# Mutating a minibinder against phosphoglycerate mutase

The target is phosphoglycerate mutase from Pseudomonadota.

Target sequence: MFAFLKKIFQAKLPHAALAWQQAGNESGSAYWLYAAPVHLVLQRDSFSLAGPVPLQLDLEDAEALTRSLNTHFAADSLQFFWHQHQWFLRLQQNPHMETTHPQRAVNQDINLFLPTGSGASAWASFQNELQMLLFEHPVNIAREKQRLPTLNSIWCYGGGQLAQ

Starting minibinder: MSITERIKEQLLLLAFNYIYYPLKPQGKSMKELLKFRKELDIDEIIEIIKSFVESNEELKKNKKALEKLVKAIKKKEKEEEE

The two are predicted to dock like this:
Amino acid sequence: MFAFLKKIFQAKLPHAALAWQQAGNESGSAYWLYAAPVHLVLQRDSFSLAGPVPLQLDLEDAEALTRSLNTHFAADSLQFFWHQHQWFLRLQQNPHMETTHPQRAVNQDINLFLPTGSGASAWASFQNELQMLLFEHPVNIAREKQRLPTLNSIWCYGGGQLAQ
Amino acid sequence: MSITERIKEQLLLLAFNYIYYPLKPQGKSMKELLKFRKELDIDEIIEIIKSFVESNEELKKNKKALEKLVKAIKKKEKEEEE
């Protein structure tokens, strides 16, 4: 009973907002997500999520990617942050979607774990812009030359706001 | 893996996002596209994606983004041939 109630309670926590504040920052009233760069693997008839999540970047590449994302979305009331090997996305408004922790999706057909809710269609459009930016990004060009997995998507999860 | 195959994978991942999110009950079409991708060239895959975007009201708002992606793919394909 106690462990079951603890799992329900922890599933509803604004994990990314709490983590950002625990790191010494101010999460405020914004909506926060983890925003992990990932590699989605094309299988015979599906895409699967490769572990580990997130893909690890050195400081130079992480700052370059963060700058590129924030420059591209400057007019969209959102911002990406890289902090101590974790990736965060700040939104001004609740995106009205439910997400899945990547550990449930690693090595699985990702179709089972796509975001759901009334905001999912708008999220798919946003995800498309992210993937277009990643497709041509110098970080990925360099990774291809080194035969490393590319960052071909961003997996968002742990969304929420601190209590108002 | 050849540049053509890498471009196909990126197109298929993009199509996955456009098609599966708003049209999840129709996800079988995407599984078939992935399964038989080697029998299609890049232009055929692009036309399939365009057909989905044009036939679904929720996807029509993404038409400009798709056009930008197609241009980027064509530029990259051309650069690798040179």
């Amino acid at each position: 009973m106690f462990a079951f109630l603890k799992k329900i309670f922890q599933a509803k926590l604004p994990h990314a907002a709490l983590a950002w504040q625990q790191a010494g920052n101010e999460s405020g009233s914004a909506y926060w997500l983890y925003a992990a760069p990932v590699h989605l693997v094309l299988q015979r008839d599906s895409f699967s999520l490769a572990g580990p999540v997130p893909l690890q970047l050195d400081l130079e590449d992480a700052e370059a990617l963060t700058r590129s994302l924030n420059t591209h979305f400057a007019a969209d009331s959102l911002q990406f942050f890289w902090h101590q090997h974790q990736w965060f996305l700040r939104l001004q408004q609740n995106p009205h979607m439910e997400t899945t922790h990547p550990q449930r999706a690693v090595n699985q057909d990702i179709n089972l774990f796509l975001p759901t809710g009334s905001g999912a269609s708008a999220w798919a459009s946003f995800q498309n812009e992210l993937q277009m930016l990643l497709f041509e990004h110098p970080v990925n060009i360099a990774r291809e030359k080194q035969r490393l997995p590319t960052l071909n998507s961003i997996w968002c999860y742990g969304g929420g706001q601190l209590a108002q | 893996m050849s540049i053509t195959e890498r471009i196909k994978e990126q197109l298929l991942l993009l199509a996955f996002n456009y098609i599966y999110y708003p049209l999840k009950p129709q996800g079988k079409s995407m599984k078939e596209l992935l399964k038989f991708r080697k029998e299609l060239d890049i232009d055929e895959i692009i036309e399939i994606i365009k057909s989905f975007v044009e036939s679904n009201e929720e996807l029509k708002k993404n038409k400009k983004a798709l056009e930008k992606l197609v241009k980027a793919i064509k530029k990259k394909e051309k650069e690798e041939e040179e």

Every structure here is predicted, and every verdict on binding is computed from those structures rather than measured.

## Step 1: Leucine 12 to lysine

Introducing lysine at position 12 sharply lowers the binder's predicted affinity. Leu12, on the first helix, rests against the target's Phe47, and the mutant cannot be placed reliably. A charged amine is probably a poor replacement for hydrocarbon beside this ring. The parent sequence stays.

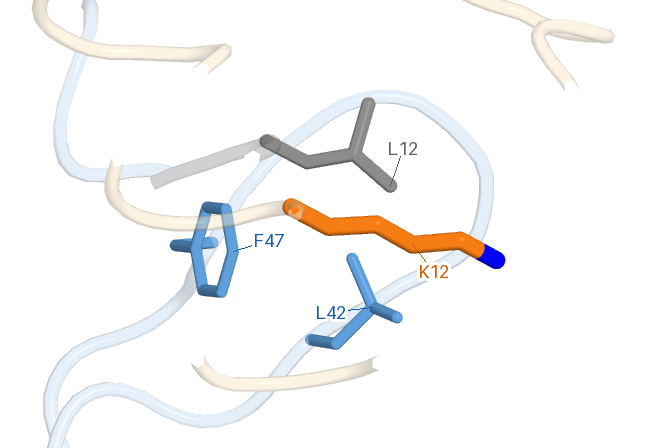
Leucine 12 to lysine, with the old side chain in gray, the new one in orange, and target Leu42 and Phe47 in blue. Here and below, any dashes link polar atoms that lie close in one sampled model; the discussion ignores those that don't recur across predictions.

## Step 2: Arginine 6 to lysine, glutamine 10 to isoleucine, leucine 14 to isoleucine

With these three mutations installed, the design is predicted to be a superior binder, and it becomes the parent sequence. Ile10 keeps the contact with target Phe135 and adds Gln131. Ile14 stays against target Asn128, adding a backbone hydrogen bond to it and a contact with Met132. Lys6 only grazes target Glu144, where arginine made a salt bridge. Broader nonpolar packing may outweigh that loss, though no single mutation can take the credit.

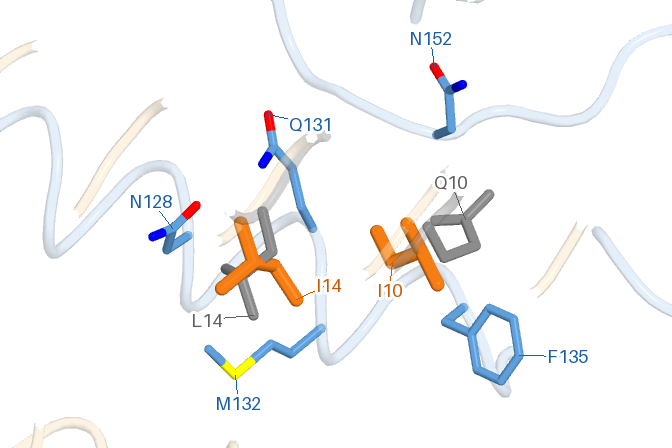
Leucine 14 and glutamine 10, each to isoleucine, near target Asn128, Gln131, Met132 and Phe135.

## Step 3: Asparagine 17 to leucine, tyrosine 21 to isoleucine, lysine 24 to histidine

In this model, these mutations appear to leave the design worse at binding, so they are dropped. Leu17 cannot make asparagine's hydrogen bond to target Asn128. Ile21 still meets target Ala124, but loses Leu114 and the hydrogen bond to Pro115's backbone. Binder position 24 is marginal either way. The missing polar groups are a plausible cause.

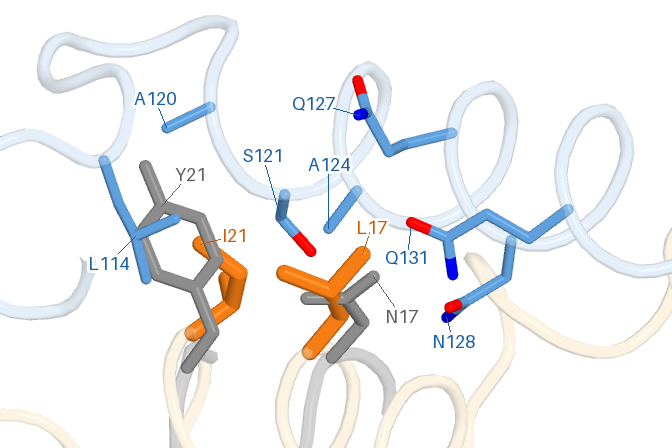
Asparagine 17 to leucine and tyrosine 21 to isoleucine, near target Leu114, Ala124 and Asn128.

## Step 4: Phenylalanine 16 to glutamine, asparagine 17 to serine, alanine 65 to tryptophan

Predicted affinity for this trio is severely compromised, and no dependable complex emerges. In the parent sequence, which is retained, Phe16 lies against target Leu114, Asn17 bonds to target Asn128, and Ala65 sits against target Glu129 and Met132. Lost contacts or crowding by tryptophan could be responsible.

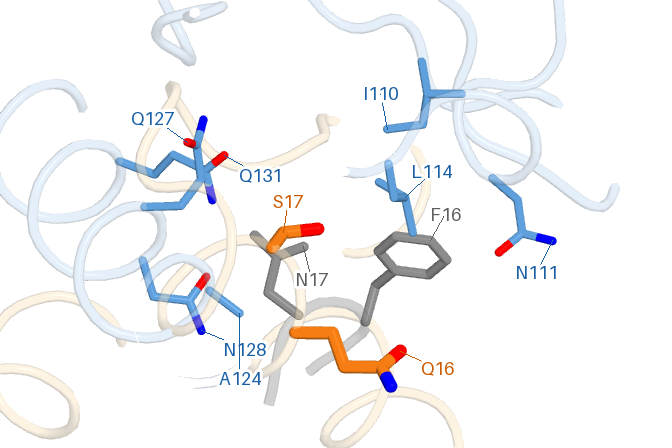
Phenylalanine 16 to glutamine and asparagine 17 to serine, overlaid on the parent's pose near target Leu114 and Asn128.

## Step 5: Leucine 13 to valine, tyrosine 18 to glycine, lysine 68 to arginine

This variant's engagement with the target is expected to fade dramatically, and it is discarded. No convincing binding mode is found. Beforehand, Leu13 nestles among target Leu40, Phe47 and Gln131, Tyr18 covers target Asn128 and Met132, and Lys68 merely brushes target His72. The smaller residues probably remove packing, and glycine may also loosen the helix.

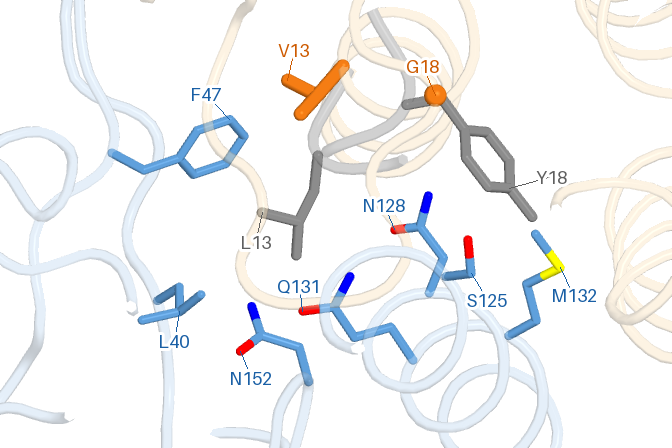
Leucine 13 to valine and tyrosine 18 to glycine, overlaid on the parent's pose near target Leu40, Phe47, Asn128 and Met132.

## Step 6: Isoleucine 14 to leucine

Putting leucine back at position 14 keeps predicted affinity about level, and the parent sequence retains isoleucine. Both isomers touch target Asn128 and Met132 and make the same backbone hydrogen bond. This suggests that the gain in step 2 owes more to binder position 6, position 10 or both.

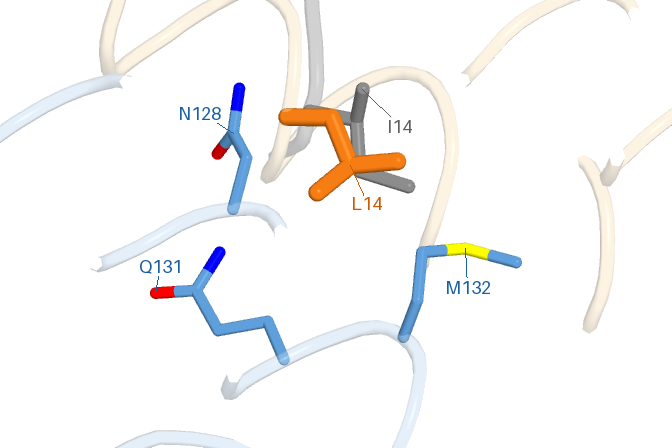
Isoleucine 14 to leucine, beside target Asn128, Gln131 and Met132.

## Step 7: Asparagine 62 to lysine

With lysine in this loop position, the design is predicted to be a roughly equivalent binder, and the mutation is not kept. Asn62 touches target Ser125 and hydrogen bonds to Glu129, whereas Lys62 bonds to target Ser121 and Ser125. One polar arrangement seems to substitute for another.

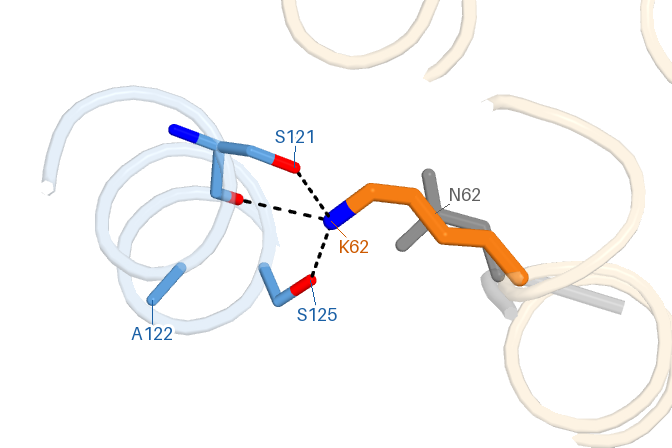
Asparagine 62 to lysine near target Ser121 and Ser125, with the old binder overlaid on the new pose.

## Step 8: Isoleucine 7 to glutamate

In this model, glutamate at position 7 appears to weaken binding, so isoleucine stays. Ile7 only skims target Phe135, while Glu7 presses against it, and binder Tyr18 and Leu66 lose contact with target Met132. Closer contact probably helps little when it brings a negative charge to a nonpolar ring.

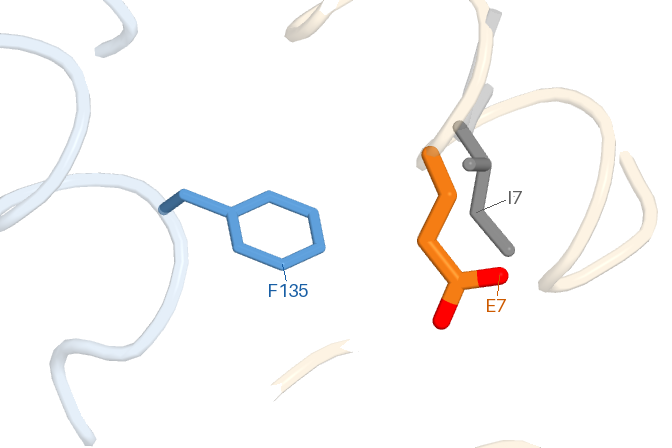
Isoleucine 7 to glutamate, beside target Phe135.

## Step 9: Asparagine 62 to tyrosine

Predicted affinity is compromised with tyrosine at position 62, and the parent sequence stands. Like lysine, tyrosine gives up the hydrogen bond to target Glu129 and bonds to Ser121. It touches target Ser125 but lacks lysine's hydrogen bond there. That difference or the ring's bulk may matter, but the contacts do not settle it.

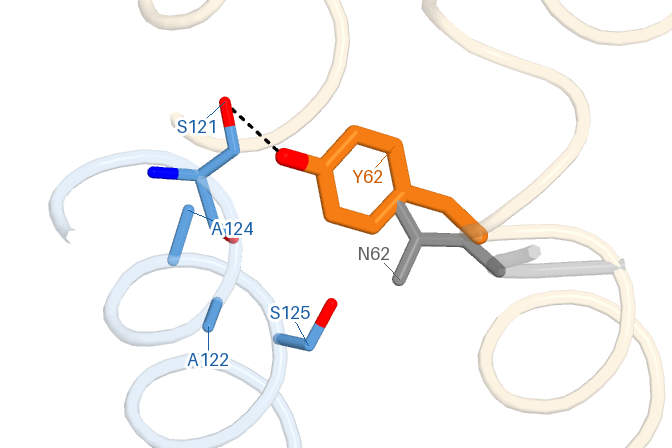
Asparagine 62 to tyrosine near target Ser121 and Ser125, with the old binder overlaid on the new pose.

## Step 10: Phenylalanine 16 to aspartate

The Asp16 variant's modelled engagement with the target fades, and it is set aside. Phe16 leans on target Leu114, while aspartate loses that contact and scarcely reaches target Phe47. A short, charged side chain seems ill suited to this greasy surface.

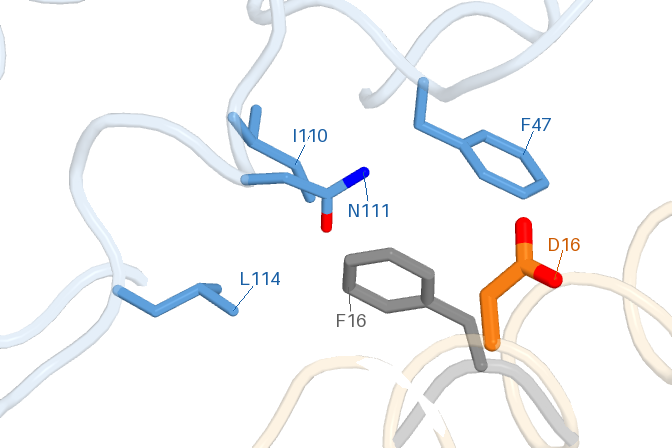
Phenylalanine 16 to aspartate, near target Phe47, Ile110, Asn111 and Leu114.

## Step 11: Leucine 13 to aspartate

Introducing aspartate at position 13 greatly lowers predicted affinity, so leucine remains. Leu13 fits against target Leu40, Phe47 and Gln131, and the mutant has no trustworthy placement. Burying a carboxylate here probably means stripping away its water with little in return.

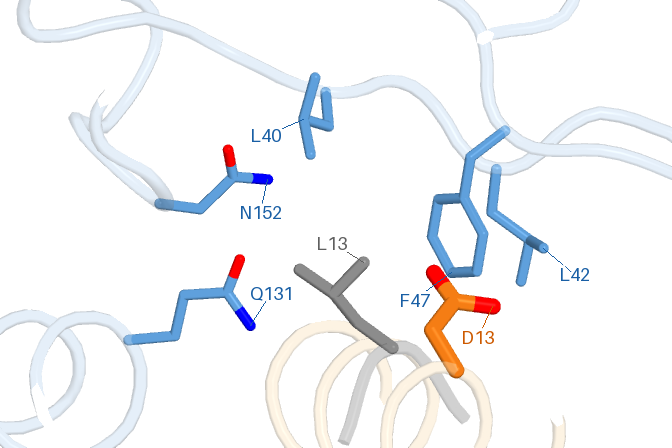
Leucine 13 to aspartate, overlaid on the parent's pose near target Leu40, Phe47 and Gln131.

## Step 12: Glutamate 9 to valine, tyrosine 18 to asparagine, arginine 37 to isoleucine

With these mutations installed, the design is predicted to be an inferior binder and is not carried forward. Val9 preserves the contact with target Leu42, but Ile37 loses arginine's hold on it. Asn18 trades tyrosine's packing against target Asn128 and Met132 for a hydrogen bond to Asn128. Either loss could explain the result.

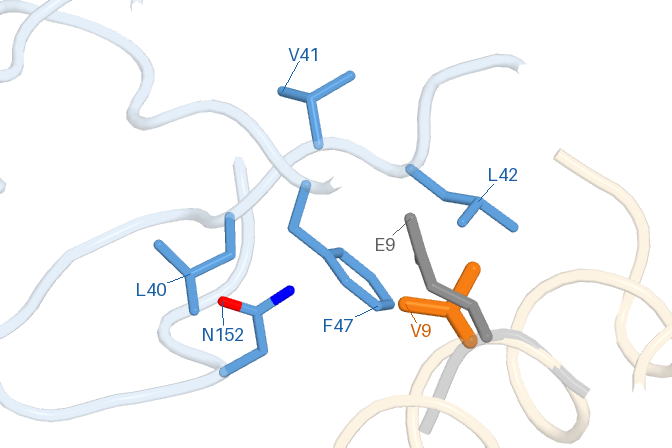
Glutamate 9 to valine, near target Leu40, Leu42, Phe47 and Asn152.

## Step 13: Tyrosine 20 to lysine

In this model, lysine at position 20 appears to leave the design far better at binding, making it the new parent sequence. Tyr20 has no consistent partner. Lys20 lies along target Leu114 and hydrogen bonds to the backbone of Leu114 and Pro115. Lysine plausibly suits this loop because its hydrocarbon stem can pack while its amine reaches exposed carbonyls. The binder also shifts, bringing its Leu12 against target Leu42, so the benefit may extend beyond one site.

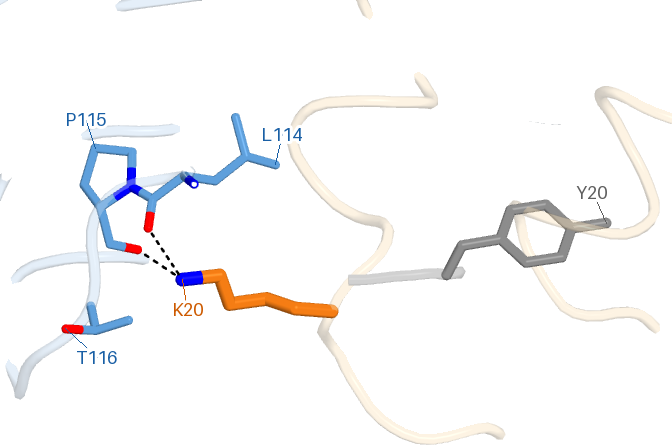
Tyrosine 20 to lysine near target Leu114, Pro115 and Thr116, with the old binder overlaid on the new pose.

## Step 14: Serine 55 to alanine

Computed affinity for the Ala55 mutant is compromised, and serine is kept. Neither residue, on the binder's third helix, makes lasting contact with the target. Binder Tyr21 loses a hydrogen bond to target Ser121's backbone, but the contacts offer no direct explanation.

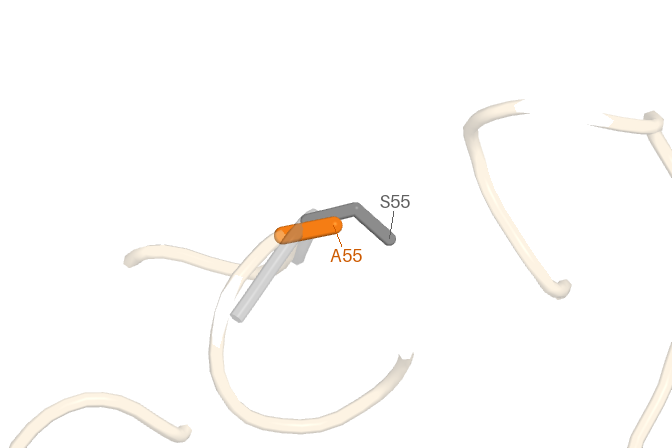
Serine 55 to alanine, with no target residue near enough to draw.

## Step 15: Arginine 37 to isoleucine

The Ile37 variant's engagement with the target is expected to weaken, so the parent sequence holds. Arg37 rests on target Leu42 and hydrogen bonds to the backbone of Gln43 and Arg44. Isoleucine does neither, and the binder shifts. Arginine's reach and hydrogen bonding probably steady this pose, and its removal may have contributed in step 12 too.

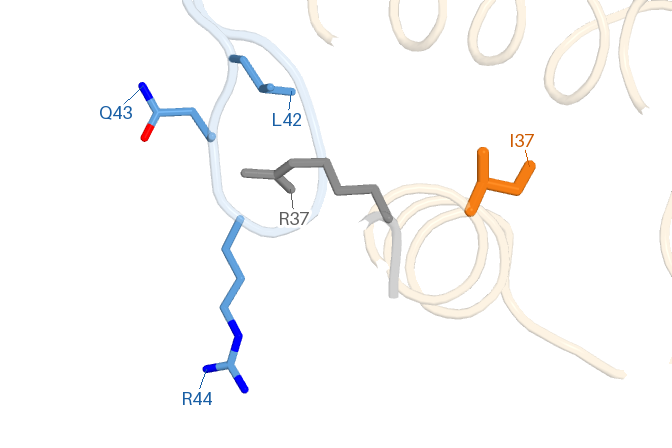
Arginine 37 to isoleucine, beside target Leu42, Gln43 and Arg44.

## Step 16: Glutamate 32 to lysine

Introducing lysine at position 32 raises predicted affinity, and this variant becomes the parent sequence. Glu32 has no stable contact, while Lys32 lies against target Met132, presumably through its hydrocarbon stem. The pose shifts again: binder Lys6 meets target Glu144, and binder Glu9 hydrogen bonds to target Asn152. The gain may reflect this rearrangement as much as the new contact.

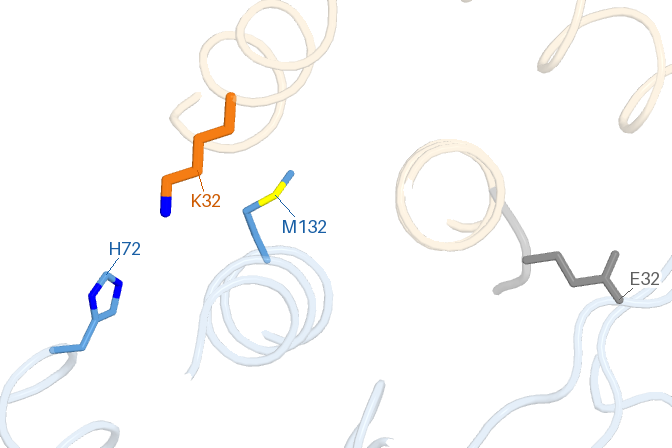
Glutamate 32 to lysine near target His72 and Met132, with the old binder overlaid on the new pose.

## Step 17: Leucine 13 to tyrosine, tyrosine 21 to phenylalanine, serine 29 to lysine

With these mutations installed, the design is predicted to be a far inferior binder, without a reliable pose, and it is dropped. Tyrosine may be too large for Leu13's place among target Leu40, Phe47 and Asn152. Phe21 lacks the hydroxyl that can bond to target Pro115's backbone, and Lys29 adds bulk where serine just brushes target Asn128 and Glu129. Their effects cannot be separated.

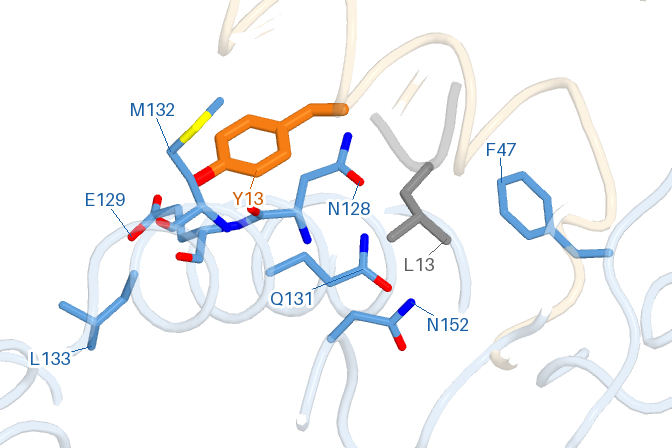
Leucine 13 to tyrosine, overlaid on the parent's pose near target Phe47, Gln131 and Asn152.

## The resulting design

The best design overall comes from step 16 and is predicted to bind far better than the start. It carries arginine 6 to lysine, glutamine 10 to isoleucine, leucine 14 to isoleucine, tyrosine 20 to lysine and glutamate 32 to lysine.

Final sequence: MSITEKIKEILLLIAFNYIKYPLKPQGKSMKKLLKFRKELDIDEIIEIIKSFVESNEELKKNKKALEKLVKAIKKKEKEEEE

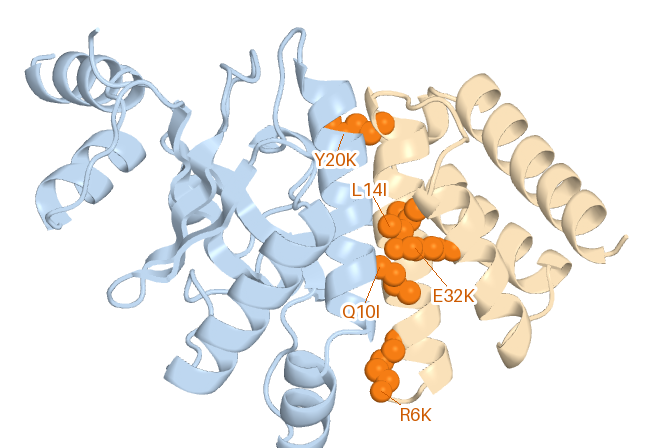
The final complex, with the target in pale blue, the binder in pale orange and the mutated side chains as orange spheres.

## What this target wants

The predictions favor a nonpolar face on the binder's first helix. Leu12, Leu13 and Phe16 cover the target surface formed by Leu40, Leu42, Phe47 and Leu114. Binder Ile10 meets target Met132 and Phe135, while either isoleucine or leucine serves at position 14.

Around that face, they favor hydrogen bond donors, above all Lys20, which in the final model bonds to target Asn111 and rests on Leu114. Binder Asn17 and Tyr21 bond to target Asn128 and Pro115 respectively and look worth keeping, though neither is mutated alone. Lysine is also preferred over glutamate at binder position 32.

The predictions disfavor lysine at binder position 12 and acidic residues at 7, 13 and 16, all charges facing nonpolar surface. They also disfavor Ile37, Ala55 and Tyr62 in the binder, although those results come from earlier poses, and in the final one it is binder Phe52 that covers the target's stretch from Leu42 to Phe47.